# An antibody Fv against the Nps9 carrier domain

The target is the carrier domain of the adenylate-forming reductase Nps9 from *Serpula lacrymans*.

Target sequence: EWTVSTLEHWLNEQATELALGTIVVPNIDLFAQGFDSLSATFLRNRIIGAMRSFPDLQLRAAARRIPHNLVFECPNIKLLADRVAKIA

Starting Fv, numbered sequentially along each chain: VH: QVQLVQSGAEVKKPGASVKVSCKASGYNILFSVMNWMRQAPGQGLEWMGWILPIFGKITYADKFQGRVTFTLDTSISTAYMELSRLRSDDTAVYYCARHGFSPGETKMDKWGQGTLVTVSS VL: DVVMTQSPLSLPVTLGQPASISCRSSQSLLDEDGDTFLHWYLQKPGQSPQLLIYLASKRAWGVPDRFSGSGSGTDFTLKISRVEAEDVGVYYCMQTYQDPHTFGQGTKLEIK

The two are predicted to dock like this:
Amino acid sequence: EWTVSTLEHWLNEQATELALGTIVVPNIDLFAQGFDSLSATFLRNRIIGAMRSFPDLQLRAAARRIPHNLVFECPNIKLLADRVAKIA
Amino acid sequence: QVQLVQSGAEVKKPGASVKVSCKASGYNILFSVMNWMRQAPGQGLEWMGWILPIFGKITYADKFQGRVTFTLDTSISTAYMELSRLRSDDTAVYYCARHGFSPGETKMDKWGQGTLVTVSS
Amino acid sequence: DVVMTQSPLSLPVTLGQPASISCRSSQSLLDEDGDTFLHWYLQKPGQSPQLLIYLASKRAWGVPDRFSGSGSGTDFTLKISRVEAEDVGVYYCMQTYQDPHTFGQGTKLEIK
């Protein structure tokens, strides 16, 4: 029913909202699709905020392991989903 | 607008199983948490567990471990709770409730209407 | 398991007067980020529970400002500044700090 790609789809939805009318393609560099350092910061904050507010204690703790430069190290949705899944 | 509509009341005999459905509309059930609770007649609320599809996690309260199963059918946006080997003290109203996966989503802001399951000889 | 203890269990109140409900947890519900995973629900007669307050003090959407929540750590209070007829029902506190999530026993508010 659900798959490993569910996180990828959620992240893509978040990124598309931040790209202001640009549909984000998951395997293409976010910074080639209208992202800048501000939208990268907003995306990271959405990930952390979702994880920190979750009622699962271990997931909340995992939010603290999200690196500051996450989106810069993982600059497309597929890489980002893989990295967030490993941290969680 | 988020809505959760549950299946109708059921009468079961001890030893049987029941599967309660919870149809979601107004959001994608893959991007939120679905909780299940029950409330025996005249009693308080009891949490049964939750399912989080984003990370593939399912948690069952210890009391129900081994008897309860949570599933999803994403094609019809429906969550299911199945409770097996029913006994009379499983008679209760069963509720689904959801919360999202985004900043500030730590609350069950939408509940289904409840499904009465009566277990009697 | 985190035990949630409410008092009083029965609360008769005169219309227009304030009401206060206490909830105590067997361990702190405060996380390292400063959030307190304590929530309040109202179950009106014949209805599903509805969220009133989340994270100890935040009002849910559409909840009147006469409802307020306070407390941190292990001691929490729900206050209604002026009780109205539609406030009748059973109030539950709930913790979602850790599994299993647990509810208090409920406080039945009635108009006397």

All structures and effects described here come from computational predictions of the interface, not from measurements.

## Mutant 1

Heavy-chain Val33 to Phe with light-chain Thr96 to Ile leaves predicted binding about the same. Phe33 keeps the valine's contact with target Phe54, and both new side chains reach target Pro55. However, heavy-chain contacts with target Trp2 and Trp10 disappear, perhaps cancelling the gain. The starting design remains the current lead.

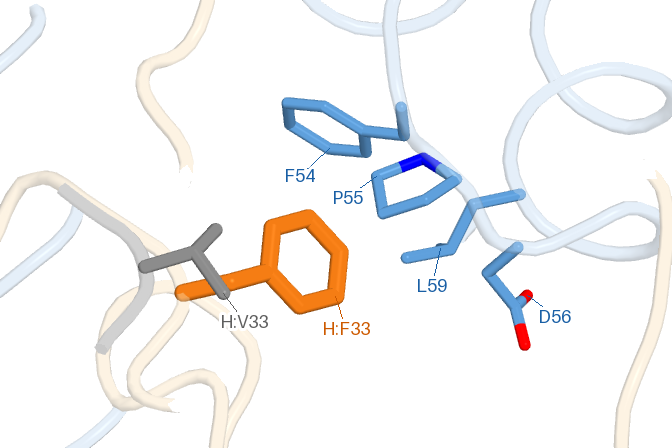
Heavy-chain Val33 to Phe, with the old side chain gray, the new one orange, and target residues including Phe54 and Pro55 blue. In every panel, a dashed line is a polar contact in that particular model; some don't hold up in repeat predictions, and the text doesn't count them.

## Mutant 2

With heavy-chain Leu52 to Met, Phe55 to Leu and Phe101 to Leu, the modelled interface improves. Met52 adds target Pro55 to its Phe54 contact. Leu55 gives up target Leu7, Leu59 and Val84 but gains Phe54, while Leu101 withdraws from target Trp10, Ala50 and Met51 to lie against Ser53 and Phe54.

Heavy-chain His99 and light-chain His101 gain hydrogen bonds to the target backbone at Ser53 and Pro55, respectively. Smaller hydrophobic residues may let this stretch seat better, though no substitution can be credited alone. All three carry forward.

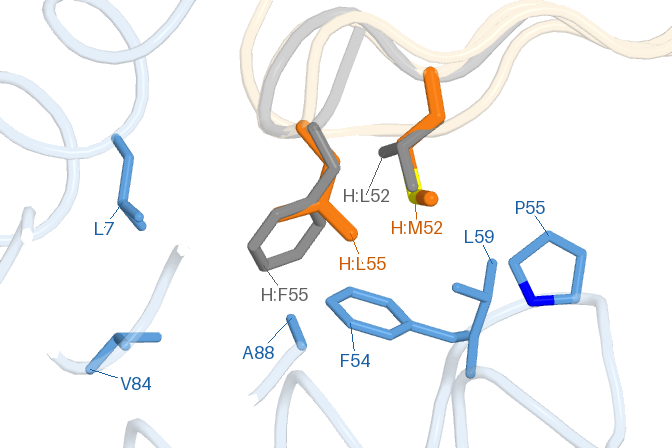
Heavy-chain Phe55 to Leu and Leu52 to Met, with target Leu7, Phe54, Pro55 and Ala88.

## Mutant 3

Heavy-chain Leu101 to Lys, with light-chain Glu32 to Gln and His101 to Trp, is predicted to weaken binding greatly. Lys101 loses the leucine's hold on target Ser53 and Phe54. Gln32 reduces a salt bridge with target Arg64 to a hydrogen bond, and Trp101 still touches target Pro55 but no longer bonds to its backbone. Each loss could contribute.

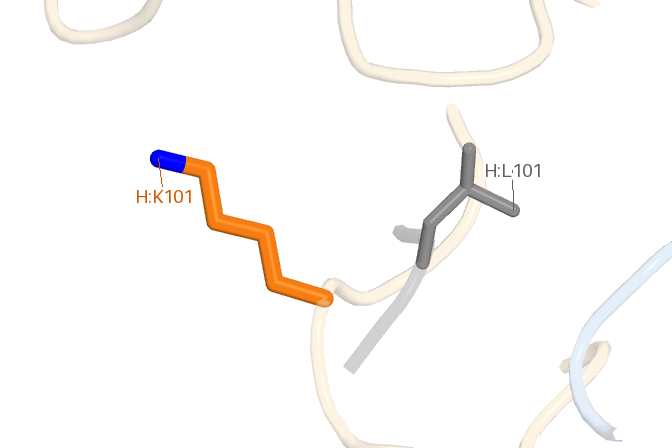
Heavy-chain Leu101 to Lys, with the old binder laid onto the new pose and no target residue close enough to draw.

## Mutant 4

Here heavy-chain Gly56 to Phe joins light-chain Phe37 to Gln and Tyr97 to Phe, and the modelled interface deteriorates sharply. Phe56 finds new packing on target Trp2, Thr3 and Val4. But Gln37 only grazes target Arg60, and Phe97 loses the tyrosine's packing on target Leu57 and its backbone hydrogen bonds with Leu57 and Arg60. The light-chain losses seem to outweigh the added surface.

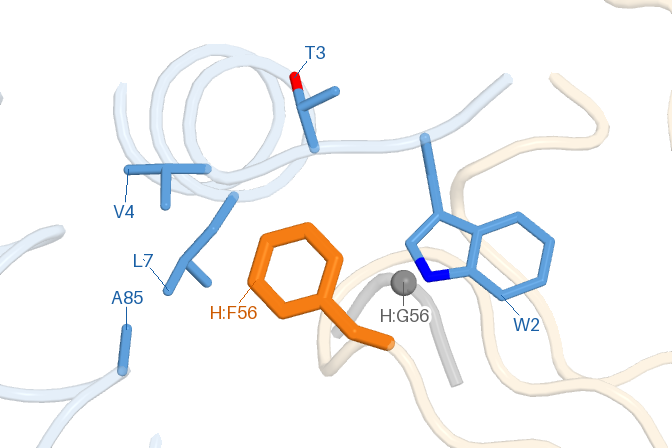
Heavy-chain Gly56 to Phe, with target Trp2, Thr3 and Val4.

## Mutant 5

For heavy-chain Pro53 to Phe and Leu55 to Val, the predicted effect is strongly negative. The proline rests against target Trp2, a contact Phe53 does not keep, and the shorter Val55 largely loses target Phe54 and Ala88. Proline may also help shape this loop, CDR-H2. A new salt bridge from light-chain Asp35 to target Arg52 does not compensate.

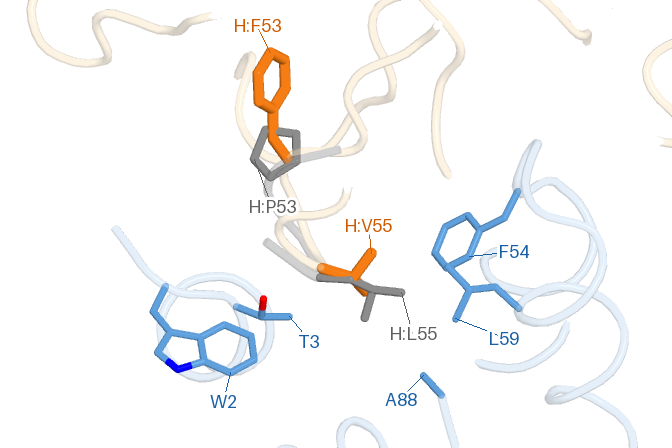
Heavy-chain Leu55 to Val and Pro53 to Phe, with target Trp2, Phe54 and Ala88.

## Mutant 6

Combining heavy-chain Val33 to Ile and Pro53 to Phe with light-chain Asp31 to Glu is predicted to weaken binding. Ile33 stays on target Pro55, and the longer Glu31 forms a salt bridge with target Arg60. Phe53 again fails to pack against target Trp2, making it the likeliest cause.

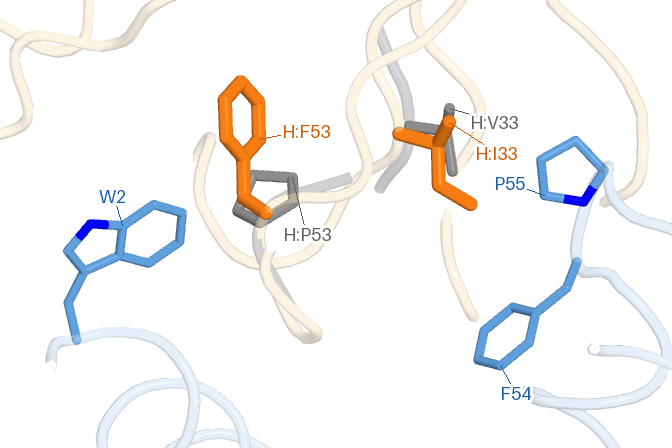
Heavy-chain Pro53 to Phe and Val33 to Ile, with target Trp2, Phe54 and Pro55.

## Mutant 7

Heavy-chain Ser102 to Gly and Thr106 to Ala, with light-chain Thr36 to Ile, have a positive predicted effect. Gly102 keeps the backbone hydrogen bond to target Ser53, Ala106 still lies against that serine, and light-chain position 36 has no stable contact either way.

Elsewhere, heavy-chain Trp50 gains target Asp56 and heavy-chain Leu72 regains target Trp2, while other packing is lost. The contacts do not clearly explain the improvement. This mutant becomes the current lead.

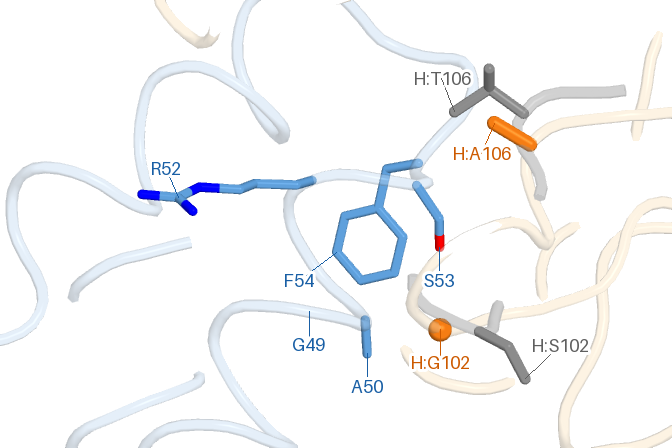
Heavy-chain Ser102 to Gly and Thr106 to Ala, with target Gly49, Arg52 and Ser53.

## Mutant 8

After heavy-chain Trp50 to Met and Gly102 to Gln, the modelled interface deteriorates badly. Met50 keeps target Pro55 but lacks the broad ring that also covers Asp56. Gln102 retains its backbone bond to target Ser53, whereas heavy-chain His99 loses its own bond to that residue. Heavy-chain Lys57 trades target Leu59 for a salt bridge with Asp56, apparently too little compensation.

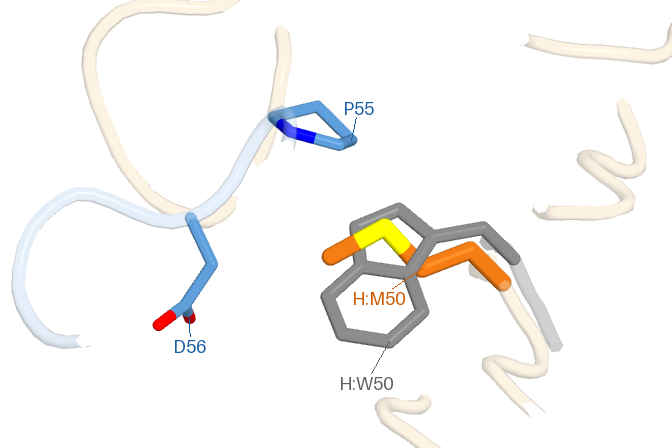
Heavy-chain Trp50 to Met, with target Pro55 and Asp56.

## Mutant 9

Heavy-chain Leu30 to Ile and Ile54 to Leu, plus light-chain Thr96 to His, are predicted to be roughly neutral. Position 30 moves from target Trp2 to Thr6, and Leu54 keeps target Thr6, Leu7 and Trp10 while adding Phe54. His96 engages target Pro55 and Arg60. Packing lost elsewhere on target Trp2, Thr6 and Asp56 may offset these gains, and the current lead stands.

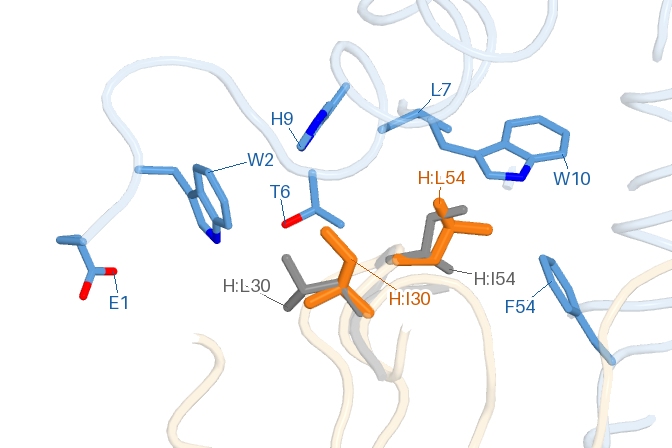
Heavy-chain Ile54 to Leu and Leu30 to Ile, with target Trp2, Thr6, Leu7 and Trp10.

## Mutant 10

Pairing heavy-chain Leu55 to Asp with light-chain Asp33 to Glu is predicted to weaken binding severely. The complex cannot be placed reliably, so the new contacts are unknown. Leu55 sits among target Phe54, Leu59 and Ala88, where burying a carboxylate is probably costly. Lengthening Asp33 could also disturb its salt bridge with target Arg52.

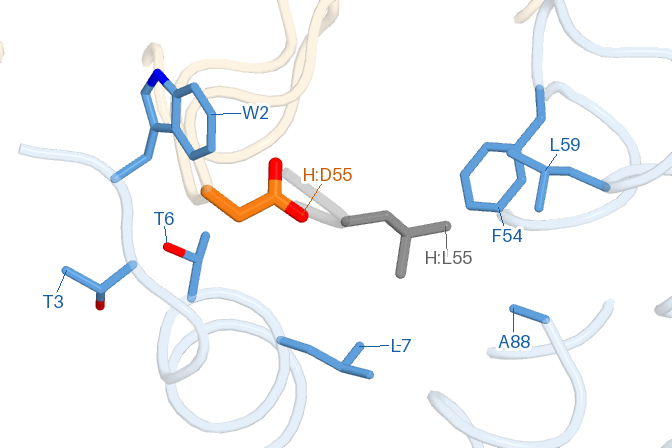
Heavy-chain Leu55 to Asp, laid onto the earlier pose, with target Phe54, Leu59 and Ala88.

## Mutant 11

With heavy-chain Phe31 to Leu and Pro53 to Ser, and light-chain Tyr97 to Trp, the predicted effect is very negative. Phe31 spans target Thr6, His9, Trp10 and Glu13 along a helix, but leucine reaches only Trp10. Ser53 hardly meets target Trp2, which heavy-chain Ile51 and Leu72 also release. Trp97 preserves the tyrosine's contacts, pointing to the heavy-chain substitutions as the probable cause.

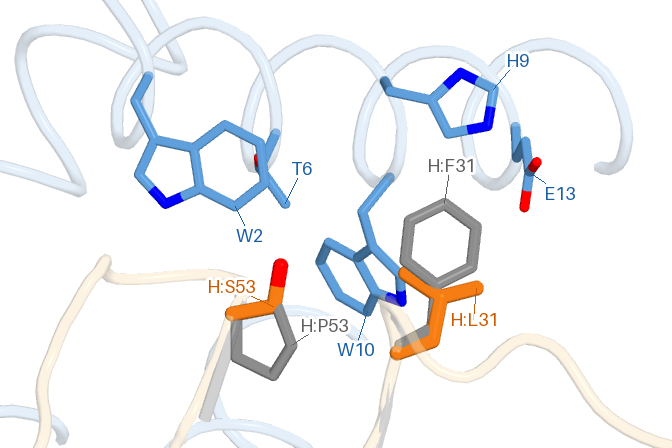
Heavy-chain Phe31 to Leu and Pro53 to Ser, with target Trp2, His9, Trp10 and Glu13.

## Mutant 12

Heavy-chain Ile54 to Trp, Leu55 to Tyr and Leu101 to Gln make the modelled interface deteriorate steeply. No dependable pose emerges. Adjacent aromatics may overcrowd the surface around target Leu7, Trp10 and Phe54, while glutamine puts a polar amide where leucine meets Phe54.

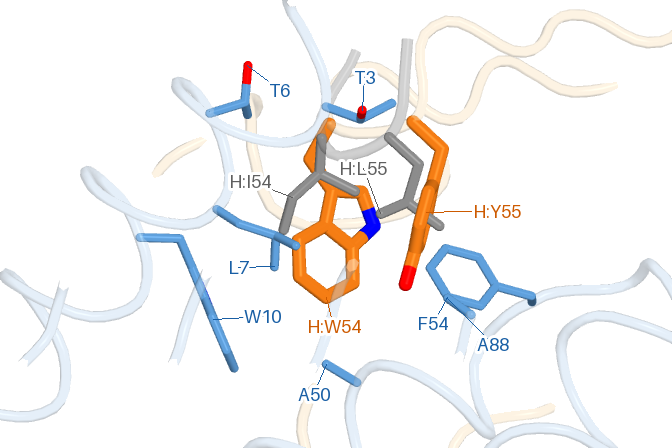
Heavy-chain Ile54 to Trp and Leu55 to Tyr, with target Leu7, Trp10 and Phe54.

## Mutant 13

This mutant carries heavy-chain Gly100 to Tyr and Gly102 to Ser with light-chain Glu32 to Asp, and its predicted effect is negative. Tyr100 adds bulk without finding a stable partner, and Ser102 keeps the backbone bond to target Ser53. The shorter Asp32 holds the salt bridge to target Arg64 but no longer packs against it. That loss, or reduced loop freedom without the glycines, may be responsible.

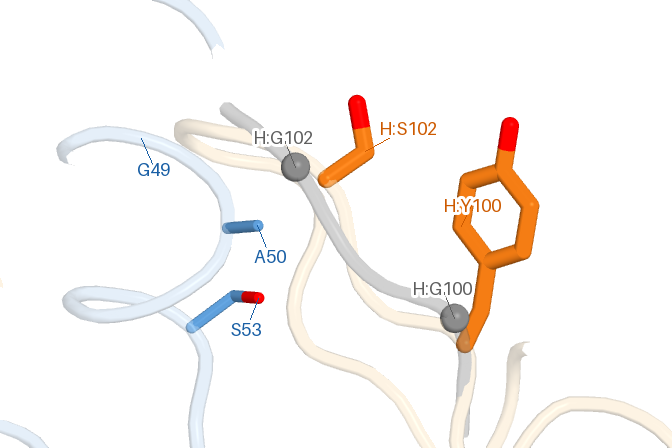
Heavy-chain Gly102 to Ser and Gly100 to Tyr, with target Gly49, Ala50 and Ser53.

## Mutant 14

Heavy-chain Leu30 to Lys, with light-chain Glu32 to Asp and Tyr97 to Asp, is predicted to weaken binding drastically. The pose is too uncertain to read. Charges replace side chains that lie against target Trp2 and Leu57, plausibly costing hydrophobic contact on both antibody chains.

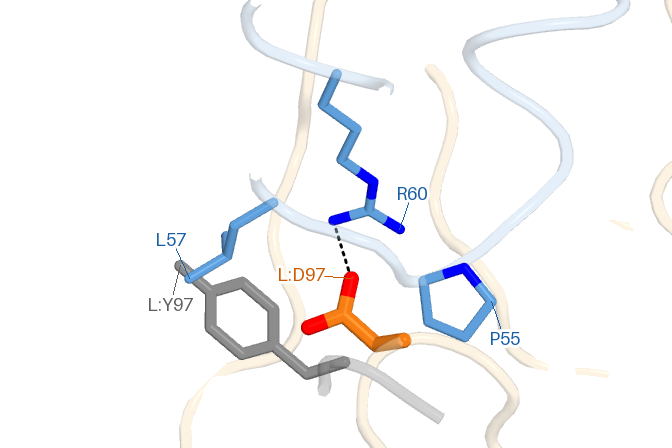
Light-chain Tyr97 to Asp, with target Pro55, Leu57 and Arg60.

## Mutant 15

For heavy-chain Ile54 to Val, Leu55 to Lys and Ala106 to Leu, the predicted effect is heavily negative. Without a trustworthy pose, only the old contacts offer clues. Lysine, like aspartate earlier, brings charge to the hydrophobic site at target Phe54 and Ala88. Valine may also fall short of target Leu7 and Trp10, and leucine may crowd target Ser53.

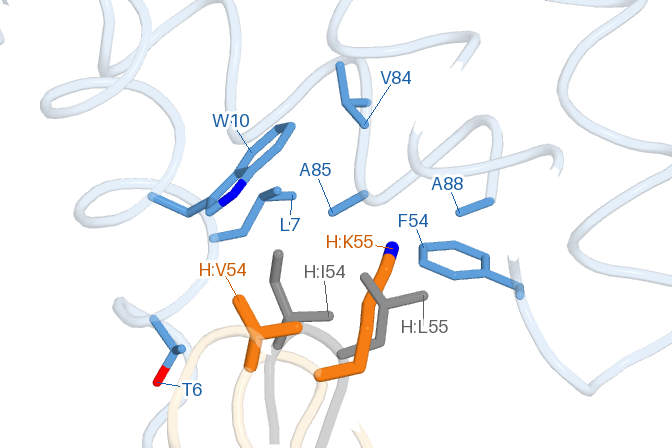
Heavy-chain Ile54 to Val and Leu55 to Lys, laid onto the earlier pose, with target Leu7, Trp10, Phe54 and Ala88.

## Mutant 16

With heavy-chain Leu30 to Gly, Phe31 to Val and Trp50 to Val, the modelled interface deteriorates greatly. The Fv has no reliable placement. The original side chains cover target Trp2, the Trp10 helix and the Pro55 loop, so shrinking them together probably removes too much packing.

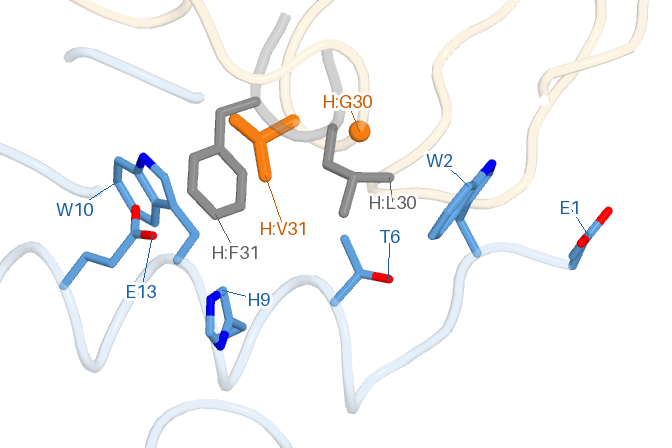
Heavy-chain Phe31 to Val and Leu30 to Gly, with target Trp2, His9 and Trp10.

## Mutant 17

Heavy-chain Val33 to Ile with light-chain Asp99 to Asn is predicted to strengthen binding. Asp99 holds a negative charge near target Asp56, whereas the neutral asparagine packs against that residue and hydrogen-bonds to it through both side chain and backbone. Ile33 simply keeps target Pro55, so relief of repulsion is the likelier explanation, though it is not tested alone. Both substitutions are kept.

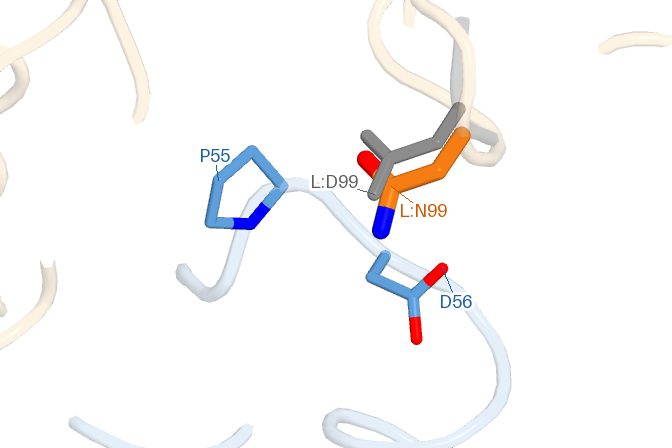
Light-chain Asp99 to Asn, with target Pro55 and Asp56.

## The final design

The best design combines the substitutions of mutants 2, 7 and 17. Its interface is modelled with confidence and predicted to be far better than the starting one.

Final Fv: VH: QVQLVQSGAEVKKPGASVKVSCKASGYNILFSIMNWMRQAPGQGLEWMGWIMPILGKITYADKFQGRVTFTLDTSISTAYMELSRLRSDDTAVYYCARHGLGPGEAKMDKWGQGTLVTVSS VL: DVVMTQSPLSLPVTLGQPASISCRSSQSLLDEDGDIFLHWYLQKPGQSPQLLIYLASKRAWGVPDRFSGSGSGTDFTLKISRVEAEDVGVYYCMQTYQNPHTFGQGTKLEIK

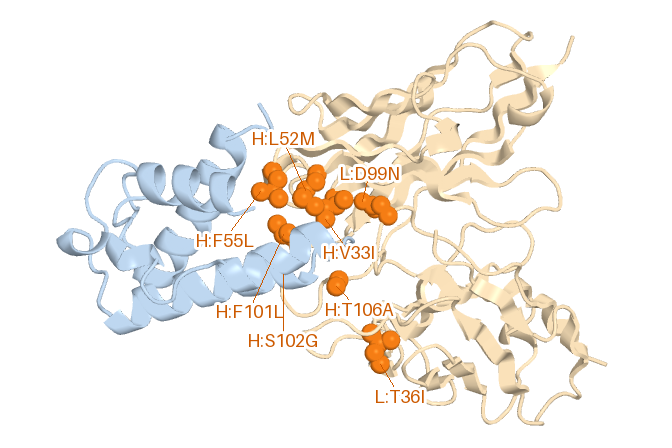
The final complex, with the target pale blue, the binder pale orange and side chains that differ from the start as orange spheres.

## What this target wants

The predictions favor a close hydrophobic fit around target Phe54, Pro55 and Leu59, using heavy-chain Trp50 and medium-sized side chains at heavy-chain 33, 52, 55 and 101. Beside target Ser53 they favor small residues, as in heavy-chain Gly102 and Ala106. Near the target's N-terminus, they favor keeping heavy-chain Pro53 against target Trp2, with heavy-chain Phe31 and an isoleucine or leucine at heavy-chain 54 along the helix.

On the polar side, the favored arrangement has acidic light-chain residues 31, 32 and 33 facing target Arg60, Arg64 and Arg52, and neutral light-chain Asn99 facing target Asp56. Light-chain Tyr97 and His101 add packing and hydrogen bonds at target Leu57 and Pro55.

The predictions argue against charge at hydrophobic positions, especially heavy-chain 55, against large aromatics together at heavy-chain 54 and 55, and against trimming heavy-chain Phe31 or Trp50. Because every mutant combines substitutions, these preferences for individual positions remain inferences.